The target was a DNA-binding protein inhibitor Id-2-related protein from Gammaproteobacteria.

Target sequence: MKFNQEHIAELNLLLQFDLSSAATGIKVHNEAAEDVRNAVARLFAKGLCTKTDGGYLTDEGIEVAEHAEKVLRVLSA

Starting nanobody, numbered sequentially along the chain: QVQLQESGGGLVQAGGSLRLSCAASGIIIDKKVVAWYRQTPGKQRERIAIISILGKPDYVDSVKGRFTISRDDAKNTMYLQMNSLIPEDTAVYYCNLVIVVNGKAVEFWGRGTQVTVSS

Predicted starting complex, target first:
Amino acid sequence: MKFNQEHIAELNLLLQFDLSSAATGIKVHNEAAEDVRNAVARLFAKGLCTKTDGGYLTDEGIEVAEHAEKVLRVLSA
Amino acid sequence: QVQLQESGGGLVQAGGSLRLSCAASGIIIDKKVVAWYRQTPGKQRERIAIISILGKPDYVDSVKGRFTISRDDAKNTMYLQMNSLIPEDTAVYYCNLVIVVNGKAVEFWGRGTQVTVSS
Repeated sequence: MKFNQEHIAELNLLLQFDLSSAATGIKVHNEAAEDVRNAVARLFAKGLCTKTDGGYLTDEGIEVAEHAEKVLRVLSA
Repeated sequence: QVQLQESGGGLVQAGGSLRLSCAASGIIIDKKVVAWYRQTPGKQRERIAIISILGKPDYVDSVKGRFTISRDDAKNTMYLQMNSLIPEDTAVYYCNLVIVVNGKAVEFWGRGTQVTVSS
């Protein structure tokens, strides 16, 4: 198995959340690209964020975003 | 055809407990995201508890420590245990199942069950 374009869009959205602050979330506006809107809705559907347009990460969303950040950091070195 | 059916609602005294059940048919809930929502008149429906794709529960602050979401995959049923109920918990409670089809989230809803907490 390998990452597809939908996985990459979800990973990039997870990286937009500020993992150092529980008070900061995101909002994907209705005018955003369709692939971005669908990606955030998939994160919500998977229980990783709190609203269909973003909101905050759930506890599991934080854990997954931390793993995504580590992967990106290593691959970017 | 996917159907979700809630049960276990009713009238309860403040400080009491209720257990809501949601039986699914037409779909297997195992390894799917399940959630409970509630709605008071004139307000938007609020997700109060969820079991994520990896099986970890999460709750809004207003119910954390008092409510417990769970599932019995063999019975294809999800549950909401509600303890230490207060009048502010009075609402219609909905179970929710979400799947991803062709890259889009698709939600299924129950009809709702009324919970009324008297003081």

All structures and outcomes here were computed, and none was measured by experiment.

## Step 1: Ser52

The first swap put glycine in place of Ser52, a residue in the binder's CDR2 loop that rested against target Gly47 and Glu60 and hydrogen-bonded to the latter. The variant was predicted to bind more strongly than the starting design and became the current lead.

Gly52 only grazed the target, and the binder shifted. Its Ile53 left target Lys46 and made a backbone hydrogen bond to target Glu60. Removing the side chain probably let the loop settle around that glutamate.

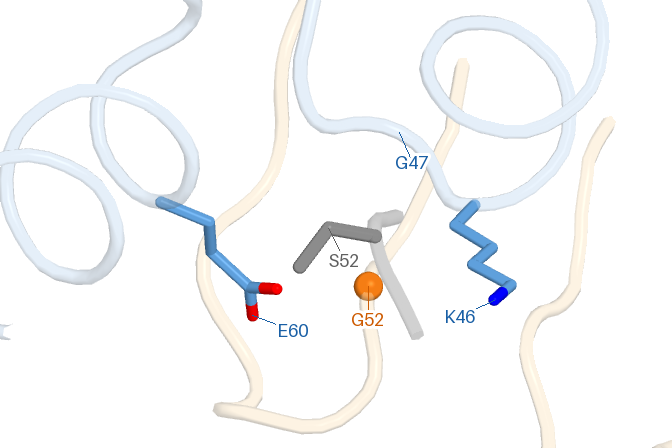
Glycine (new, orange) in place of Ser52 (old, gray), with target Lys46, Gly47 and Glu60 in blue. In every panel, a dashed line is a polar contact in that particular model; only those that persist from model to model count as bonds in the text.

## Step 2: Leu54 and Glu107

Aspartate went in place of Leu54, and glycine in place of Glu107. The leucine had lain against target Glu60 and Glu63, while Glu107 only brushed target Ala45. The mutant was expected to bind far less avidly than the current lead and was dropped.

It could not be placed reliably on the target. Repulsion between the aspartate and the two target glutamates was a plausible cause, though either swap could have contributed.

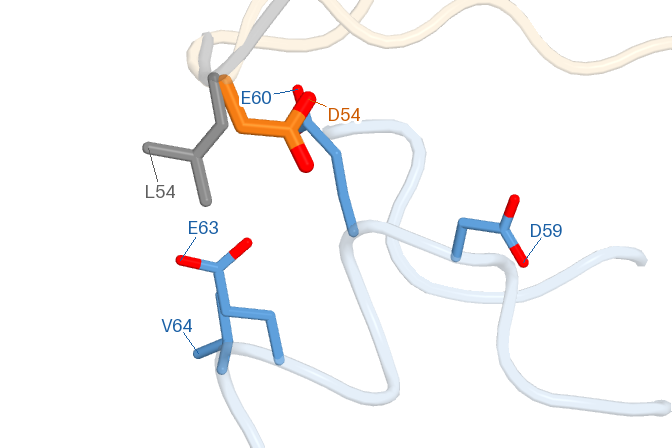
Aspartate in place of Leu54, overlaid on the earlier pose beside target Asp59, Glu60, Glu63 and Val64.

## Step 3: Val33 and Asp58

This step put isoleucine in place of Val33, which touched target Lys46, and asparagine in place of Asp58, which touched target Thr58. The swaps left predicted binding about unchanged, and neither was kept.

Both new residues retained the old partners, as suited such conservative changes. An added hydrogen bond from the binder's Gly52 backbone to target Glu60 brought no evident benefit.

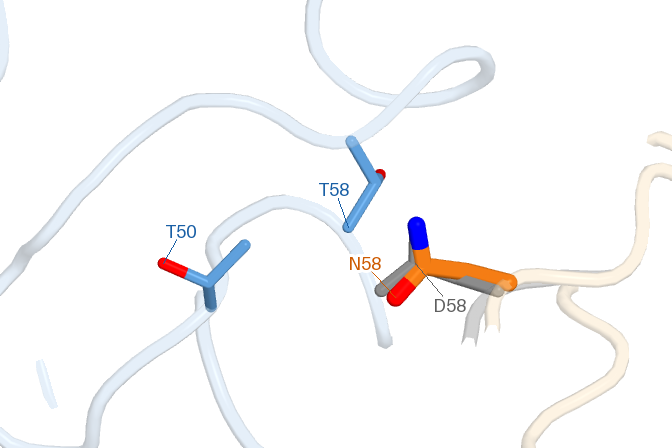
Asparagine in place of Asp58, near target Thr50 and Thr58.

## Step 4: Lys56 and Gly103

Arginine went in place of Lys56, and serine in place of Gly103 in CDR3. The lysine had contacted target Asp59 and Glu60 and formed a salt bridge with Glu63, while the glycine skimmed target Glu6 and His7. In the model, this pair outperformed the current lead, and both swaps were carried forward.

Arg56 kept the salt bridge, and Ser103 hydrogen-bonded to target Glu6 and, through its backbone, Arg42. The binder shifted again, its Ile53 regaining target Lys46 as framework Arg47 lost target Phe44 and Cys49. The new CDR3 bonds may have helped, but the two swaps' effects could not be separated.

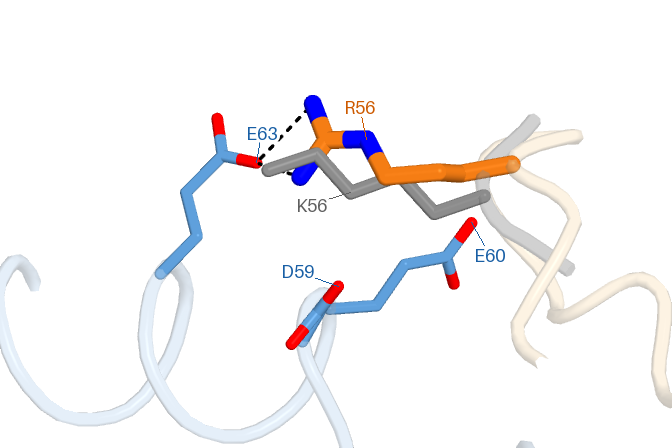
Arginine in place of Lys56, with target Asp59, Glu60 and Glu63.

## Step 5: Ile53 and Leu54

Arginines went in place of both Ile53, which held target Lys46 by packing and a backbone hydrogen bond, and Leu54, which leaned on target Glu60. With these installed, the nanobody was a poorer predicted binder than the current lead and was set aside.

Arg54 formed a salt bridge with target Glu60, but the backbones of binder Gly55 and Arg56 lost their bonds to it, and Arg53 let go of target Lys46. Pairing charges apparently did not repay disturbing the loop.

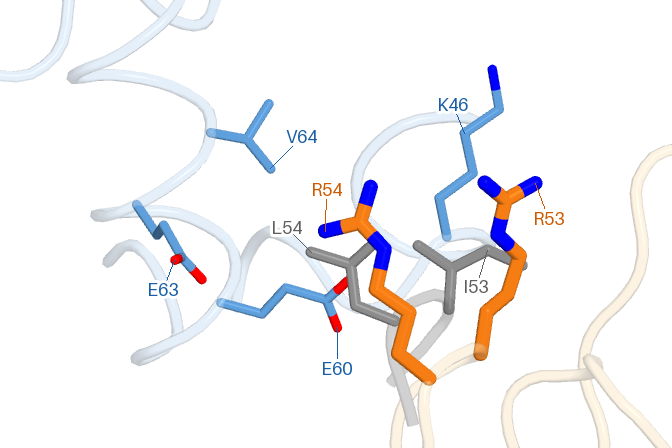
Arginines in place of Ile53 and Leu54, with target Lys46, Glu60, Glu63 and Val64.

## Step 6: Ile99 and Ser103

Next came methionine in place of Ile99, which scarcely reached target Ala45, and arginine in place of Ser103, the partner of target Glu6 and Arg42. The variant was computed to be a much weaker binder than the current lead and was discarded.

Arg103 made a salt bridge with target Glu6 but lacked the backbone bond to Arg42, and Met99 found no lasting contact. A bulky cation may have sat poorly near the target's arginine, although the methionine could also have been responsible.

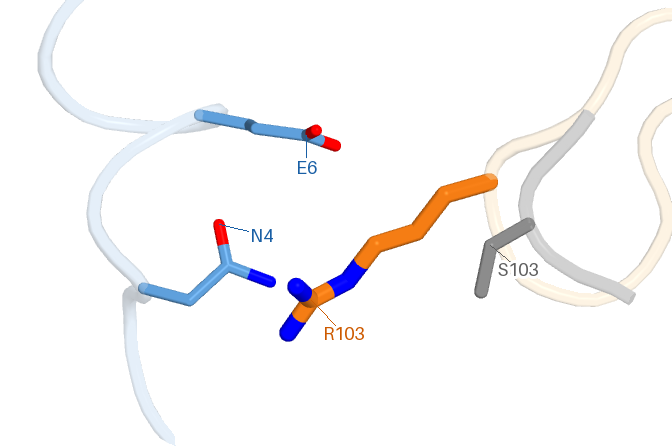
Arginine in place of Ser103 near target Asn4 and Glu6, with the old binder overlaid on the new pose.

## Step 7: Ile53 and Ile99

Leucine went in place of Ile53, against target Lys46, and phenylalanine in place of Ile99, at the edge of target Ala45. It seemed from the prediction that this variant bound more strongly than the current lead, so both swaps stayed.

Leu53 still lay against target Lys46, though without the backbone bond to it, and Phe99 hardly met the target. The gains appeared nearby, where binder Val33 reached target Gly47 and binder Val100 reached target Lys46, suggesting an indirect improvement in packing.

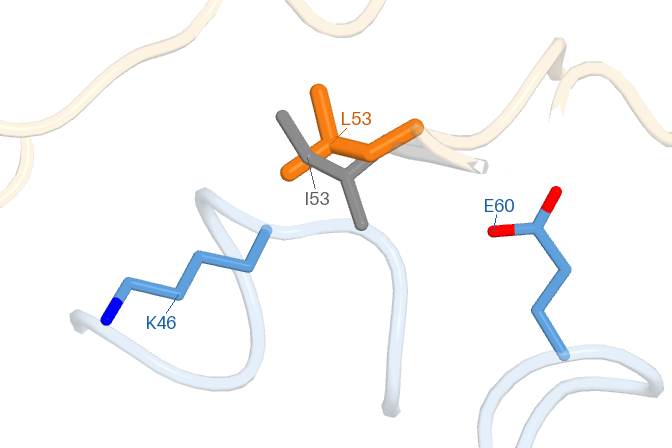
Leucine in place of Ile53, with target Lys46 and Glu60.

## Step 8: Ile50 and Leu53

This step put aspartate in place of Ile50, which grazed target Gly47, and isoleucine in place of Leu53, which contacted target Lys46 and Glu60. The mutant was expected to bind less avidly, and the current lead stood.

Ile53 kept both partners, and Asp50 remained marginal to the interface. The contacts did not explain the decline.

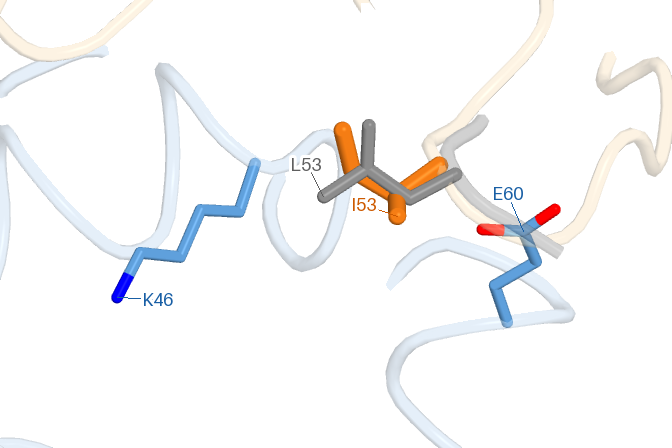
Isoleucine in place of Leu53, with target Lys46 and Glu60.

## Step 9: Leu53 and Phe99

Tyrosine went in place of Leu53, which rested on target Lys46, and isoleucine in place of Phe99, which brushed target Ala45. Together they greatly weakened predicted binding and were not retained.

Tyr53 made backbone bonds to target Lys46 and Glu60, but neither it nor binder Val100 packed against the lysine. The aromatic ring may have fitted there less well than leucine, with the loss of Phe99 adding to the cost.

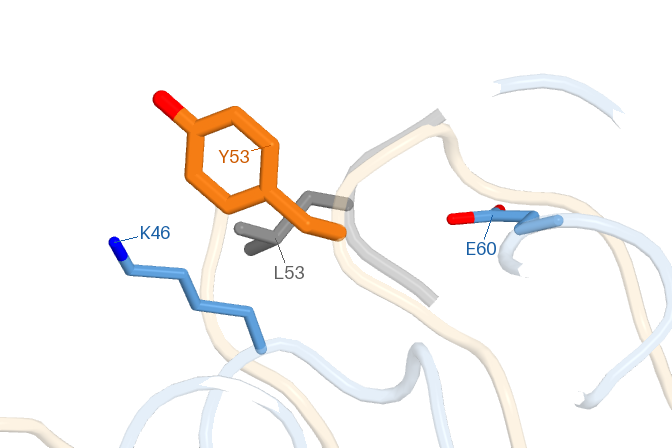
Tyrosine in place of Leu53, with target Lys46 and Glu60.

## Step 10: Gly52 and Arg56

Asparagine went in place of Gly52, which lightly touched target Glu60, and lysine in place of Arg56, which engaged target Glu60 and Glu63. The current lead remained by far the better predicted binder.

Asn52 hydrogen-bonded to target Glu60, but the backbones of binder residues 54 to 56 no longer did, and the salt bridge to target Glu63 vanished. Since lysine had formed that bridge earlier, suspicion fell on the asparagine.

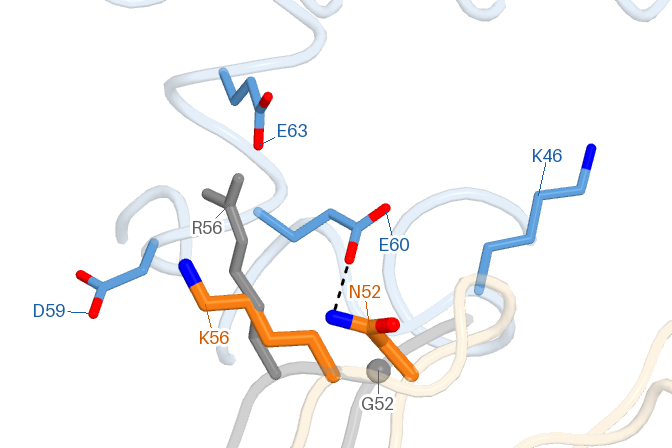
Lysine in place of Arg56 and asparagine in place of Gly52, with target Lys46, Asp59, Glu60 and Glu63.

## Step 11: Leu53 and Glu107

The swaps were aspartate in place of Leu53, the neighbor of target Lys46 and Glu60, and leucine in place of Glu107, which skimmed target Phe44. With both installed, the modelled binder proved far inferior to the current lead and was dropped.

Asp53 made no salt bridge with target Lys46, and binder Val100 also lost that residue. A lysine offers a long hydrocarbon stem as well as a charge, and position 53 seemed to use the stem. Nearby target Glu60 may also have repelled the aspartate.

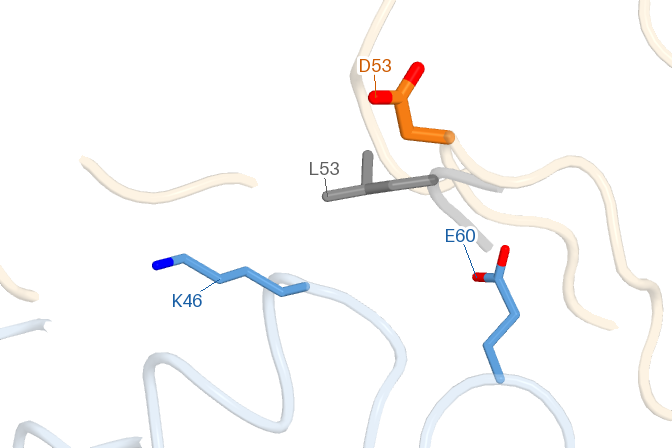
Aspartate in place of Leu53, with target Lys46 and Glu60.

## Step 12: Arg56 and Asp58

Histidine went in place of Arg56, the partner of target Glu60 and Glu63, and arginine in place of Asp58, which hydrogen-bonded to the backbone of target Asp59 despite their like charges. This variant was a much weaker predicted binder than the current lead and went no further.

His56 had no stable contact, and Arg58 touched target Asp59 without forming a salt bridge. Any relief of repulsion was probably outweighed by losing the long, positive side chain at 56, as histidine is shorter and mostly neutral.

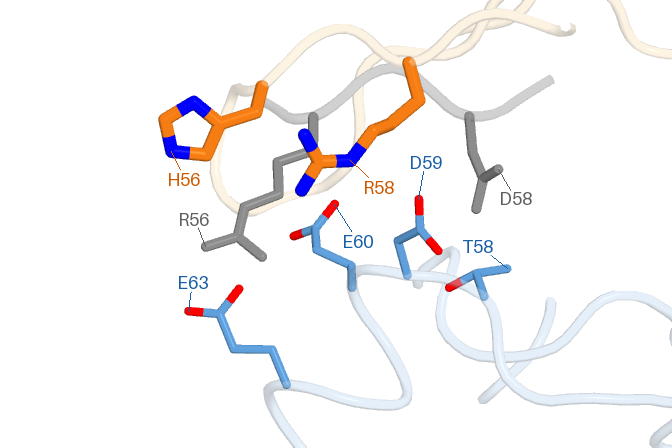
Histidine in place of Arg56 and arginine in place of Asp58, with target Thr58, Asp59, Glu60 and Glu63.

## Step 13: Phe99

A single swap put valine in place of Phe99, which made only glancing contact with target Ala45. The variant appeared in the model to bind less strongly than the current lead, so phenylalanine stayed.

Val99 was equally peripheral, but binder Val100 lost target Lys46, as it had when isoleucine returned to position 99. The phenyl ring probably helped hold CDR3 in a shape that presented its neighbor to the target.

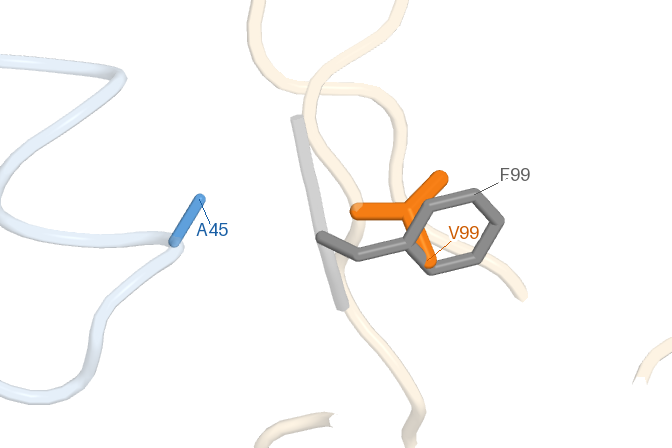
Valine in place of Phe99, near target Ala45.

## Step 14: Asp30 and Val100

Serine went in place of Asp30, a CDR1 residue with no consistent target contact, and aspartate in place of Val100, which nestled against target Arg42 and Lys46. The mutant was expected to bind far less avidly than the current lead and was rejected.

Asp100 touched target Arg42 but formed no salt bridge, and binder Ser103 lost its backbone bond to that arginine. These basic residues seemed to prefer a nonpolar partner, though the swap at 100 was not tested alone.

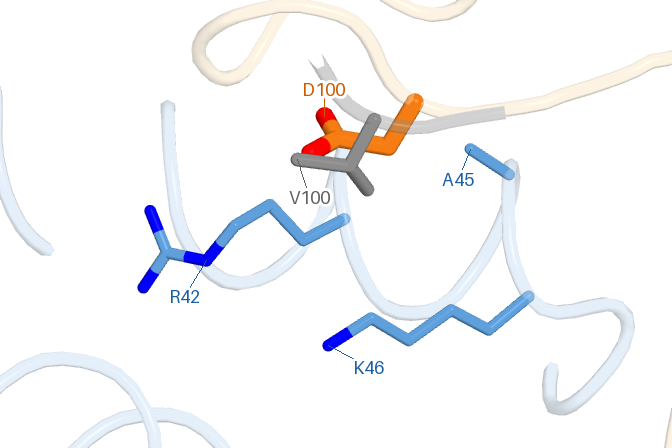
Aspartate in place of Val100, with target Arg42, Ala45 and Lys46.

## Step 15: Gly52

Asparagine in place of Gly52, at the fringe of target Glu60, was now tried by itself. It sharply weakened predicted binding, and glycine was retained.

No trustworthy pose emerged, but asparagine alone was evidently enough to cause a large loss. Glycine had also beaten serine, so this position probably had little room for a side chain or needed glycine's backbone freedom.

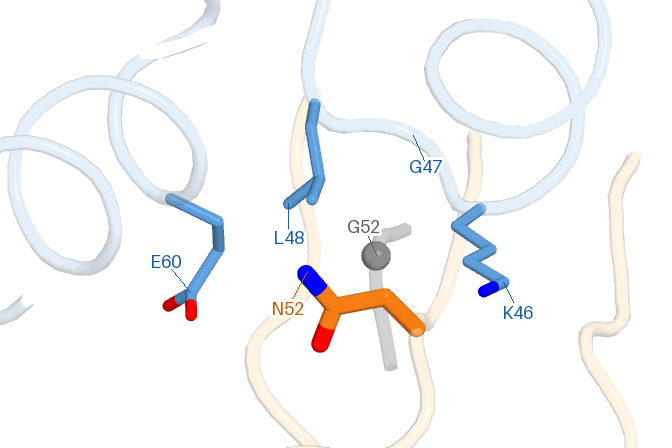
Asparagine in place of Gly52, with target Lys46, Gly47, Leu48 and Glu60.

## Step 16: Val33 and Leu54

Leucine went in place of Val33, which lay against target Lys46 and Gly47, and isoleucine in place of Leu54, against target Glu60. The current lead was predicted to be much the better binder and kept its place.

Ile54 preserved the old contacts, whereas Leu33 traded target Lys46 for Ala45, and binder Val100 lost the lysine too. The larger residue at 33 may have disrupted that shared packing.

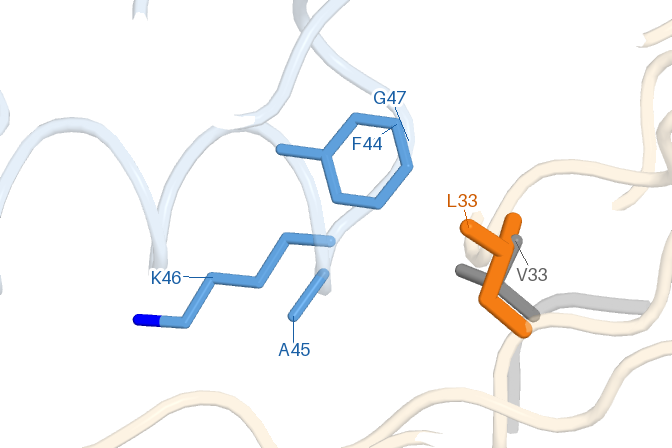
Leucine in place of Val33, with target Phe44, Ala45, Lys46 and Gly47.

## Step 17: Leu54 and Gly55

Glutamine went in place of Leu54, and lysine in place of Gly55. Both old residues had made backbone hydrogen bonds to target Glu60. With the swaps installed, the nanobody was computed to be inferior to the current lead, and neither was kept.

Both bonds survived and Gln54 still lay against the glutamate, so the contacts offered no clear explanation.

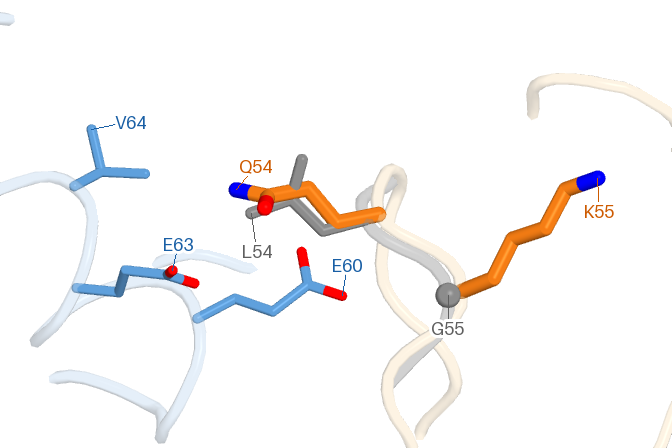
Glutamine in place of Leu54 and lysine in place of Gly55, with target Glu60, Glu63 and Val64.

## What the target wanted

The best design came from step 7 and carried Gly52, Leu53, Arg56, Phe99 and Ser103. It was predicted to bind far better than the starting nanobody, with moderate confidence in the modelled interface.

Final sequence: QVQLQESGGGLVQAGGSLRLSCAASGIIIDKKVVAWYRQTPGKQRERIAIIGLLGRPDYVDSVKGRFTISRDDAKNTMYLQMNSLIPEDTAVYYCNLVFVVNSKAVEFWGRGTQVTVSS

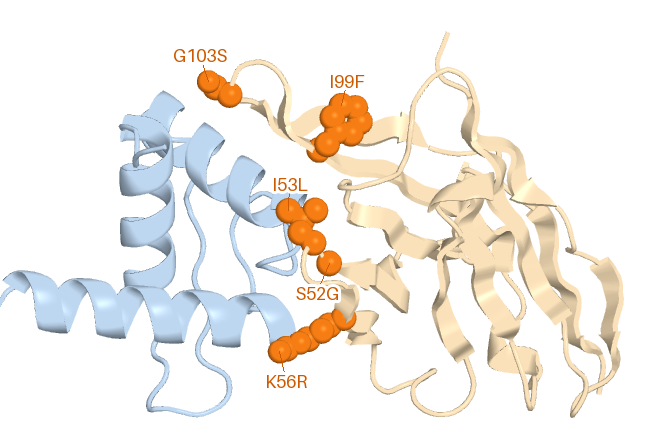
The final complex, with the target pale blue, the binder pale orange and side chains that differ from the start as orange spheres.

The predictions favored a CDR2 whose backbone, from residues 53 to 56, hydrogen-bonded to target Glu60. Glycine at 52 was the best-supported choice, accompanied by leucine at 54, glycine at 55 and a long, positive side chain at 56 to reach target Glu63.

They also favored modest aliphatic side chains around target Lys46, supplied by binder Val33, Leu53 and Val100, with Phe99 apparently helping indirectly. A small, polar Ser103 linked CDR3 to target Glu6 and Arg42. Only positions 52 and 99 were changed alone, so the other preferences were less certain.

The predictions argued against a side chain at 52, a smaller residue at 99, extra bulk at 33 or 53, and charged residues at 53, 54 or 100. Although this target surface was rich in charges, new salt bridges did not rescue designs that gave up backbone hydrogen bonds or nonpolar packing.